Biochemist: The target is a cupin type-2 domain-containing protein from Desulfobacteraceae bacterium 4484_190.2: MSGFKVIKKKEARIFFEGKEMCREYVTTDKITFGTSRLFPGEEGAVDPGHSEAHEVFFVVRGKAVMTNENGLFVELEEGDALLVAENVPHKIINISSEITVLSWSCAPKP

The starting nanobody, numbered sequentially, is: EVQLQESGGGLVQAGGSLRLSCAASGRSFSSYAVGWFRQAPGKEREFVAEIRTNVDITYYADSVKGRFTISRDNAKNTVYLQMNSLKPEDTAVYYCAALNDDEDEEDYWGQGTQVTVSS

The predicted pose of the binder on its target:
């Protein structure tokens, strides 16, 4: 048994969080993984956070701001990763003039 | 450019059924996924169902699984949403969208059709 499973882009589930277009590739009890696209100036919906999971974002292309809506924000550039702890509300905003693409993963599944 | 037109909305009693249609004109759906989304007053737009136009892969929001069925008729360039066992919570404006696989290309949205489920 190889233990490898390839998920093709066309198999990913597409949904929106605000203006953030998400592609969900993996959803298991142990981990989720997907990508998000934001056009210039667009922002996602507020994610209230996950009580029993950490979430990691990685900037594949472009730039973004992540905010917790309580005055904290961080800027992320291409190649940066962000760890979001349990129960931290967050929202992604594309502050650049280019398309921004991120990957995200929660562990375990929230 | 793709133009989308929804139809089939209306008023129905709880427990009833409706079938929504999303007809596309213009360029063909060679790479698009077609999805249904809904938005109730004062709420954010939420995903309902999706079908890939060139493969037979479907996805559903948990709130509609087992009640709604998305399907397509490629000869008519039309995607359908069969909605059974409707609940008042399903009341919303329903939109279809052609979602582009190419990240650099715009997605296309219909103008929406109202669905109202009375108790």
């Amino acid at each position: 048994m190889s233990g490898f499973k390839v998920i093709k882009k066309k198999e990913a589930r597409i949904f929106f969080e605000g203006k953030e277009m998400c592609r969900e590739y993996v959803t298991t009890d142990k981990i989720t993984f997907g990508t998000s696209r934001l056009f210039p100036g667009e922002e996602g919906a507020v994610d209230p956070g996950h009580s029993e999971a950490h979430e990691v974002f990685f900037v594949v292309r472009g730039k973004a701001v992540m905010t917790n809506e309580n005055g904290l924000f961080v800027e992320l550039e291409e190649g940066d990763a962000l760890l979001v702890a349990e129960n931290v509300p967050h929202k992604i905003i594309n502050i650049s003039s280019e398309i921004t693409v991120l990957s995200w993963s929660c562990a375990p599944k929230p | 450019e793709v133009q989308l037109q929804e139809s089939g909305g209306g008023l129905v009693q709880a427990g009833g059924s409706l079938r929504l249609s999303c007809a596309a004109s213009g360029r063909s759906f060679s790479s698009y996924a077609v999805g249904w989304f809904r938005q109730a007053p004062g709420k954010e737009r939420e995903f309902v169902a999706e079908i890939r136009t060139n493969v037979d892969i479907t996805y559903y929001a948990d709130s509609v699984k087992g009640r709604f069925t998305i399907s397509r008729d490629n000869a008519k360039n039309t995607v359908y949403l069969q909605m059974n066992s409707l609940k008042p919570e399903d009341t919303a404006v329903y939109y279809c969208a052609a979602l582009n696989d190419d990240e650099d290309e715009e997605d296309y949205w219909g103008q929406g059709t109202q669905v109202t489920v009375s108790s």

Structural biologist: All structures and binding effects here are computed, not measured.

Biochemist: If the nanobody acquires L99F, E103D and D104Y in CDR3, which way does binding move?

Structural biologist: Sharply downward, most likely. Originally, Leu99 rests against the target's Ile14 and Phe16, while Glu103 and Asp104 form salt bridges with its Arg23 and Arg61. The mutant has no reliable pose, so the cause is unclear.

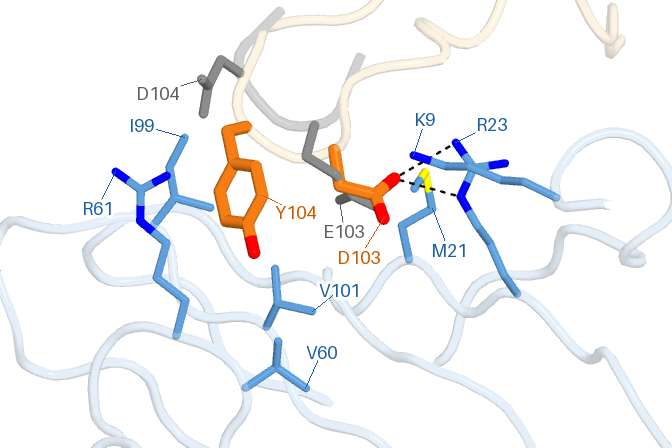
E103D and D104Y near target Arg23, Arg61 and Ile99, with old side chains gray, new ones orange and target residues blue. Throughout, dashed lines are the polar contacts of just the one model drawn; a bond that most other predictions lack is treated as absent in the text.

Biochemist: Are Y32F, N54D and D107P harmful or helpful?

Structural biologist: Very harmful, by prediction. Tyr32 in CDR1 and Asn54 in CDR2 make little contact, but Asp107 in CDR3 pairs with the target's Arg37. Proline removes that charge and constrains the backbone, which may explain why no dependable pose emerges.

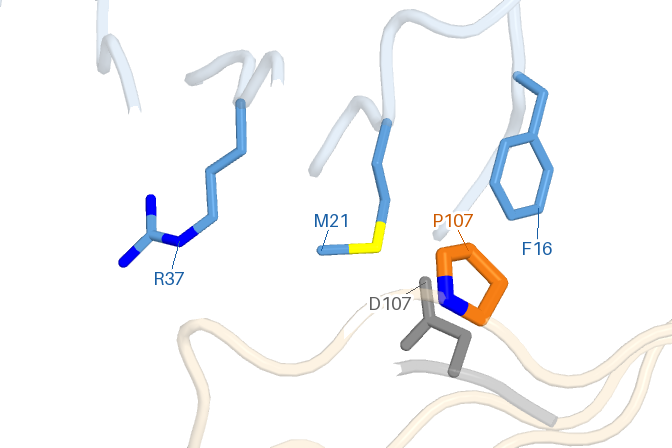
D107P near target Phe16, Met21 and Arg37.

Biochemist: Would E50S with E103D make binding worse or better?

Structural biologist: Better, in the model. Ser50 in CDR2 keeps glutamate's hydrogen bond to the target's Ile14 backbone. Asp103 keeps the bridge to target Arg23 and also touches Val101. The binder's Phe47, Ile57 and Tyr59 gain packing on target Phe16, Arg13 and Phe15, respectively, though some other contacts lapse. Shorter side chains may let the surfaces settle together. This pair becomes the baseline.

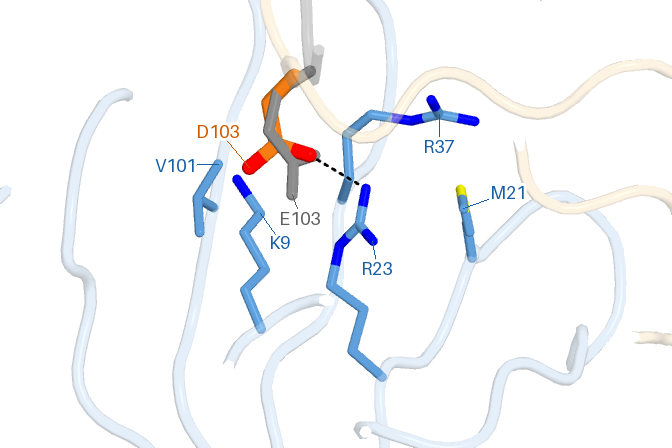
E103D near target Arg23, Arg37 and Val101.

Biochemist: Is combining Y59K, D101N and D103R deleterious?

Structural biologist: Yes, severely, the prediction says. Tyr59 in CDR2 lies against the target's Arg13 and Phe15, and both aspartates pair with its Arg23. Removing acids and adding positive charge probably suits this basic surface poorly, though no trustworthy pose shows it.

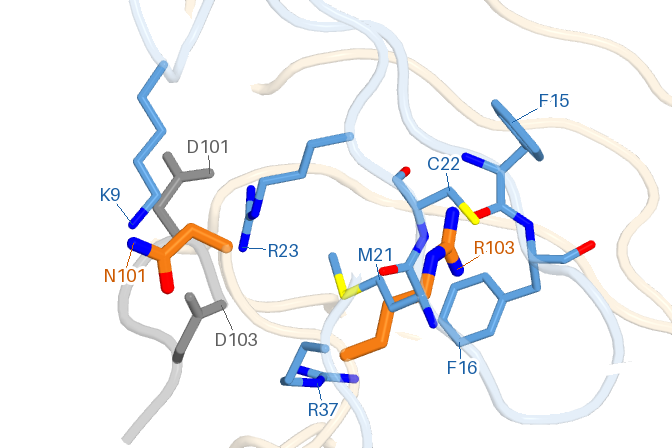
D103R and D101N laid onto the earlier design's pose, near target Lys9, Arg23 and Arg37.

Biochemist: Where would T53W and E106P take binding?

Structural biologist: Far down, most likely. Thr53 in CDR2 has no consistent contact, and Glu106 in CDR3 only grazes the target's Phe39. Those contacts don't explain the result, and the mutant's placement is uncertain.

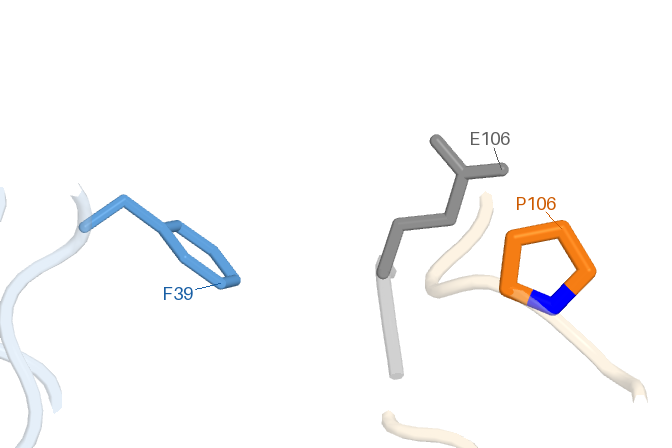
E106P laid onto the earlier design's pose, near target Phe39.

Biochemist: Do F29I, L99F and D104Y harm or help the complex?

Structural biologist: They are predicted to help. Position 29 in CDR1 stays off the interface. Phe99 keeps leucine's contact with the target's Phe16 and adds Met21. Tyr104 trades the salt bridge to target Arg61 for packing against Arg61, Ile99 and Val101. The rings plausibly cover more nonpolar surface. Both were in the first mutant, which had Glu50 and Phe29, so context evidently matters. All three mutations join the baseline.

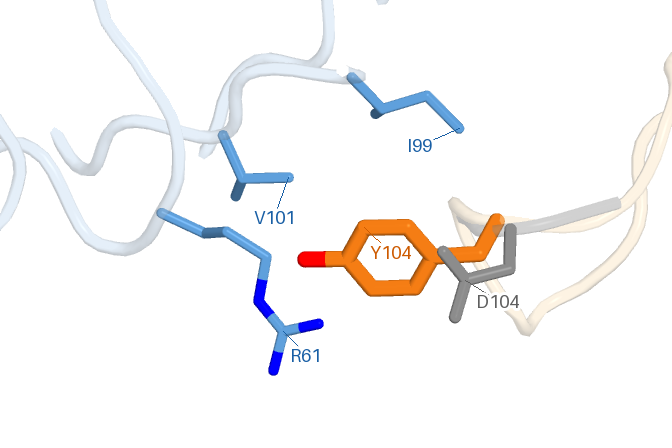
D104Y near target Arg61, Ile99 and Val101.

Biochemist: Is binding worse or better with S50G, Y59Q and N100L?

Structural biologist: Much worse, as modelled. Glycine removes the side chain contacting the target's Ile14, and glutamine replaces the ring against its Arg13 and Phe15. Asn100 bonds to target Arg23 through its backbone, which leucine could in principle retain. Without a credible pose, I can't separate these effects.

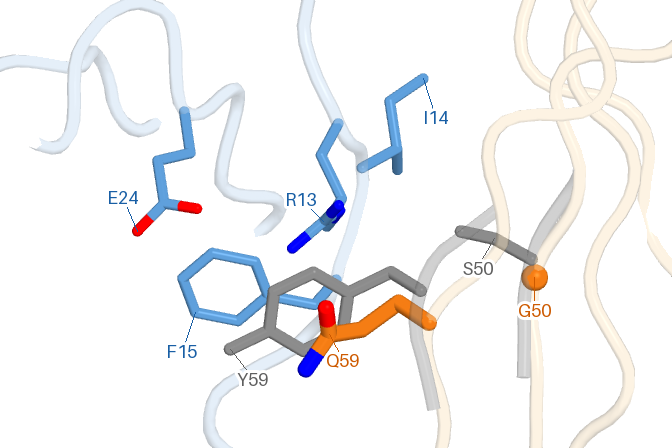
Y59Q and S50G near target Arg13, Ile14 and Phe15.

Biochemist: Is R52G with T53W deleterious?

Structural biologist: No, it is computed to be advantageous. Arg52 in CDR2 hydrogen-bonds to the target's backbone at Lys9, Lys10 and Ala12, but sits near its like-charged Arg23. Glycine gives up those bonds, while Trp53 now lies against target Lys10 and the binder's Asp101 pairs with target Lys9. Removing arginine may ease repulsion and make room for tryptophan, which fared badly with Arg52 and Pro106. Both mutations enter the baseline.

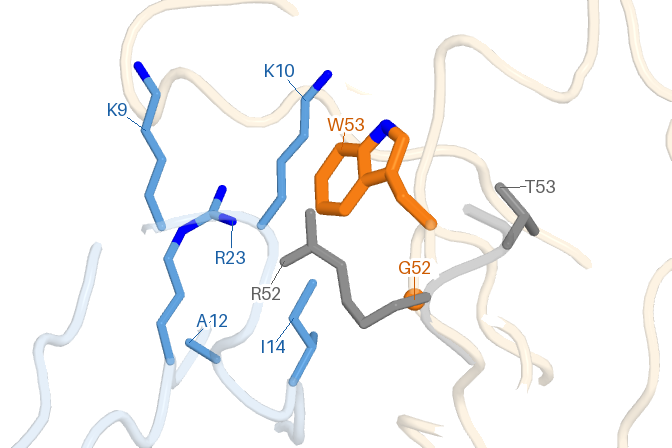
R52G and T53W near target Lys9, Lys10, Ala12 and Arg23.

Biochemist: Which way does binding go with the reversions S50E and Y104D?

Structural biologist: Steeply downward, most likely. Aspartate removes the ring against the target's Arg61, Ile99 and Val101, and glutamate adds bulk and charge beside its Ile14. Both were accommodated originally, but now no convincing pose appears, perhaps because the fit has shifted.

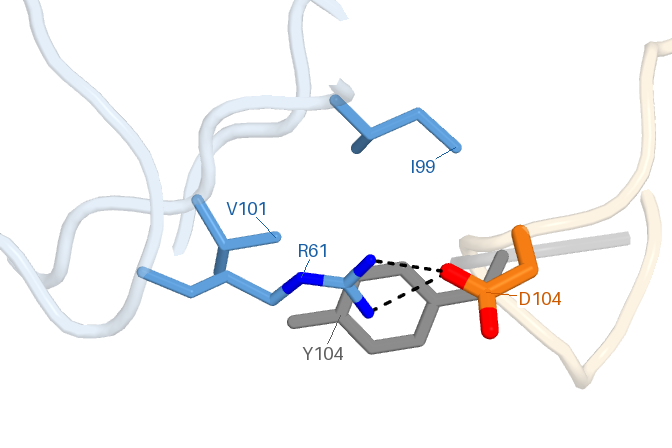
Y104D near target Arg61, Ile99 and Val101.

Biochemist: Are E105I and D107R in CDR3 harmful or helpful?

Structural biologist: Very harmful, in the prediction. Ile105 packs against the target's Arg37, Phe39 and Ile99, where glutamate made little contact. Arg107 swaps the bridge to target Arg37 for one to Glu42. Meanwhile, the binder's Asn100 and Asp101 lose their links to target Arg23 and Lys9, suggesting that the loop is disturbed.

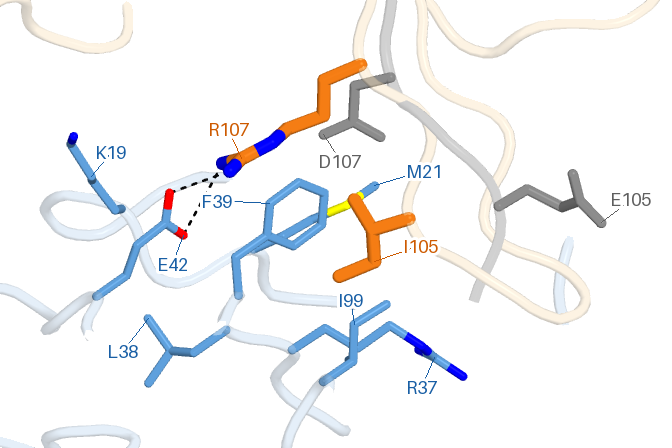
D107R and E105I near target Arg37, Phe39, Glu42 and Ile99.

Biochemist: Would Y59W with D107N bind worse or better?

Structural biologist: Worse, we expect. Trp59 covers the target's Arg13 and Phe15 as tyrosine does. Asn107 has a hydrogen bond to target Arg37 in place of the salt bridge, and loses contact with Phe39. That neutralization is a plausible cause, though it isn't isolated.

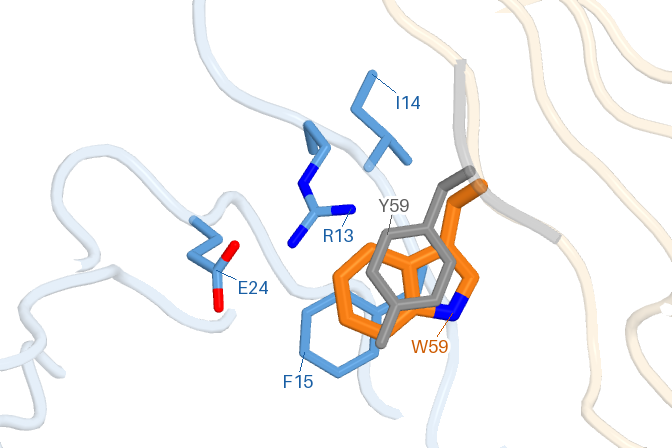
Y59W near target Arg13 and Phe15.

Biochemist: Is S50E with D107N deleterious?

Structural biologist: Yes, strongly, by prediction. It enlarges the residue beside the target's Ile14 and neutralizes the partner of its Arg37. No clear pose results. Asn107 still allowed one alongside Trp59, so glutamate may be adding to the trouble.

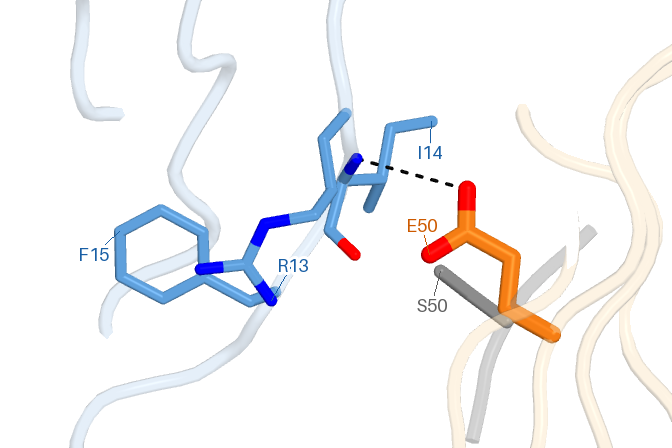
S50E near target Arg13, Ile14 and Phe15.

Biochemist: How would binding move with Y59A and D103L?

Structural biologist: Probably nowhere; the prediction stays about flat. Ala59 still touches the target's Arg13 but loses Phe15. Leu103 rests against target Arg23, without the salt bridge or the contacts with Arg37 and Val101. The binder's Glu106 gains packing on target Phe39. Apparently neither the ring nor this acid is indispensable. The baseline stays.

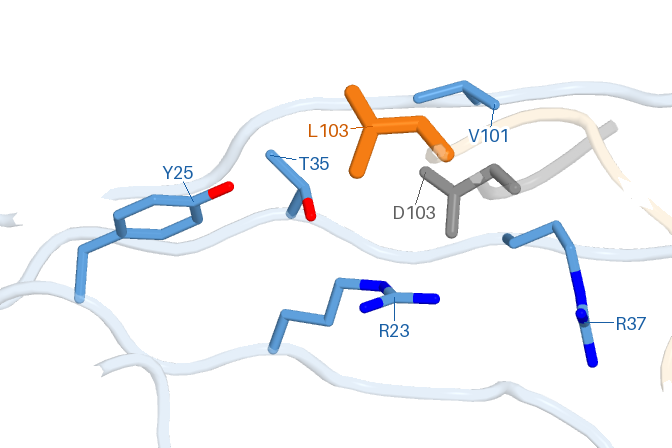
D103L near target Arg23, Arg37 and Val101.

Biochemist: Are D102G and D107E harmful or helpful?

Structural biologist: Markedly harmful, as computed. Position 102 in CDR3 makes little contact either way, and Glu107 keeps the target's Arg37 and Phe39. But the binder's Asp103 loses its bonds to target Arg23 and Arg37, and Asp101 switches from target Lys9 to Lys10. Glycine's flexibility or glutamate's length may shift the loop.

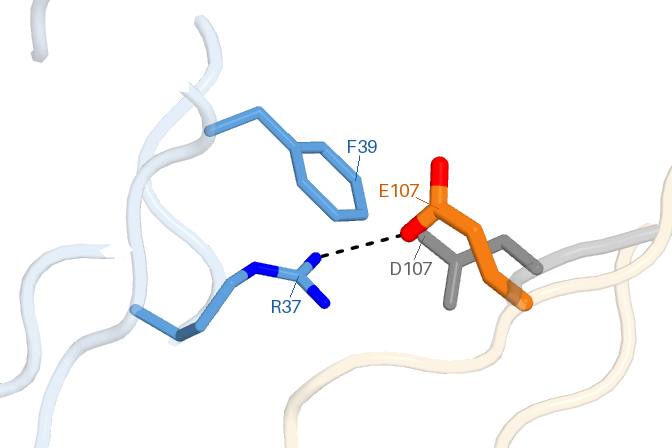
D107E near target Arg37 and Phe39.

Biochemist: Would D101E and Y104T make it worse or better?

Structural biologist: Worse, in the model. Glu101 pairs with the target's Lys10 instead of Lys9. Thr104 retains only target Ile99, losing Arg61 and Val101, and the binder's Asp103 loses its backbone bond to target Arg37. Threonine is probably too small to cover this patch.

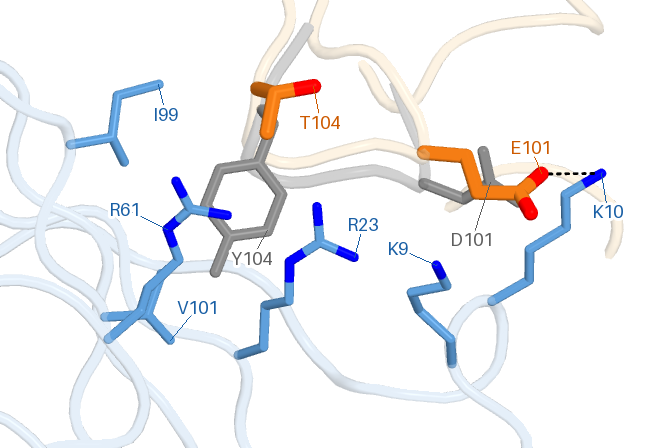
D101E and Y104T near target Lys9, Lys10, Arg61, Ile99 and Val101.

Biochemist: Is D103I with D107Y deleterious?

Structural biologist: Yes, the predicted loss is large. Ile103 keeps only its backbone bond to the target's Arg37. Tyr107 spreads over target Phe16, Met21, Arg37 and Phe39 and hydrogen-bonds to Arg37, but the salt bridges to Arg23 and Arg37 are gone. Since leucine was tolerated at 103, I suspect the charge lost at 107, or isoleucine's branched shape.

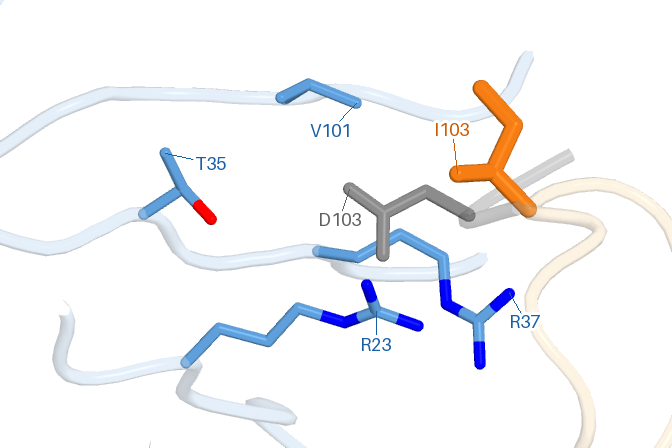
D103I near target Arg23, Arg37 and Val101.

Biochemist: Which direction does binding take with I57F, Y59G and Y104K?

Structural biologist: Far downward, most likely. In CDR2, Phe57 keeps the target's Glu11 but loses Arg13, and Gly59 hardly reaches the target. Lys104 gives up tyrosine's packing and puts positive charge beside target Arg61. Repulsion and lost packing probably both contribute.

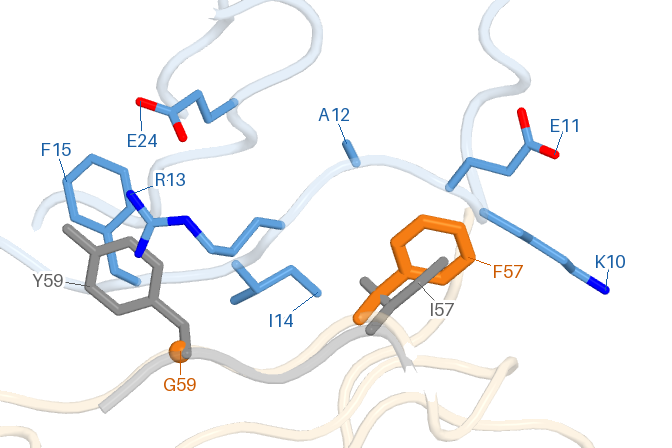
I57F and Y59G near target Glu11, Arg13 and Phe15.

Biochemist: Are Y104P, E105W and D107N harmful or helpful?

Structural biologist: Very harmful, by prediction. They remove the ring against the target's Arg61, Ile99 and Val101, add bulk near its Phe39, and neutralize the partner of its Arg37. Proline may also distort CDR3, but there is no reliable pose to check.

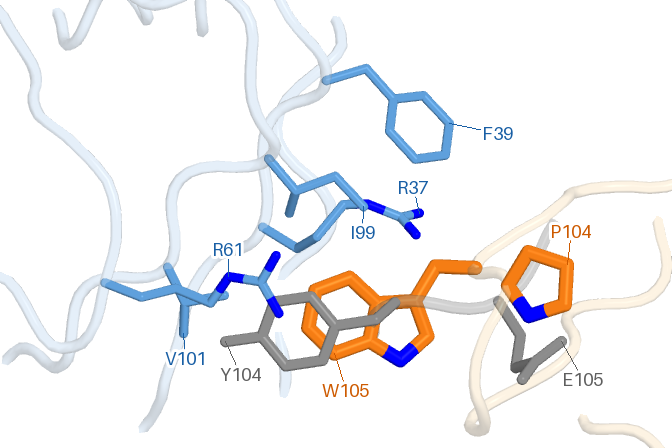
E105W and Y104P near target Arg37, Phe39, Arg61 and Ile99.

Biochemist: Which design comes out best?

Structural biologist: The baseline carrying F29I, E50S, R52G, T53W, L99F, E103D and D104Y. Its modelled interface is confident, and it is predicted to bind far better than the start: EVQLQESGGGLVQAGGSLRLSCAASGRSISSYAVGWFRQAPGKEREFVASIGWNVDITYYADSVKGRFTISRDNAKNTVYLQMNSLKPEDTAVYYCAAFNDDDYEEDYWGQGTQVTVSS

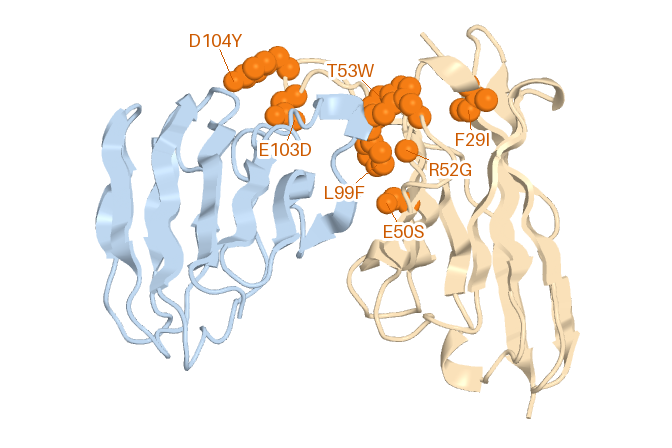
The final complex, with the target pale blue, the binder pale orange and side chains that differ from the start as orange spheres.

Biochemist: What does this target want from a binder?

Structural biologist: The predictions favor aromatic packing alongside well-placed acids. The binder's framework Phe37 and Phe47, with Phe99, gather around target Phe16. Tyr104 covers target Arg61, Ile99 and Val101, and Trp53, next to Gly52, meets target Lys10. A small serine at 50 bonds to the target's Ile14 backbone.

Aspartates at 101, 103 and 107 pair with target Lys9, Arg23 and Arg37, respectively. Asp107 looks especially worth keeping, since every mutant replacing it fares worse, even with glutamate. Positions 59 and 103 tolerate alanine and leucine together.

The predictions disfavor added positive charge facing this basic surface, prolines in CDR3, and giving up Ser50 or Tyr104. Because these mutations come in groups, each single-position preference remains an inference.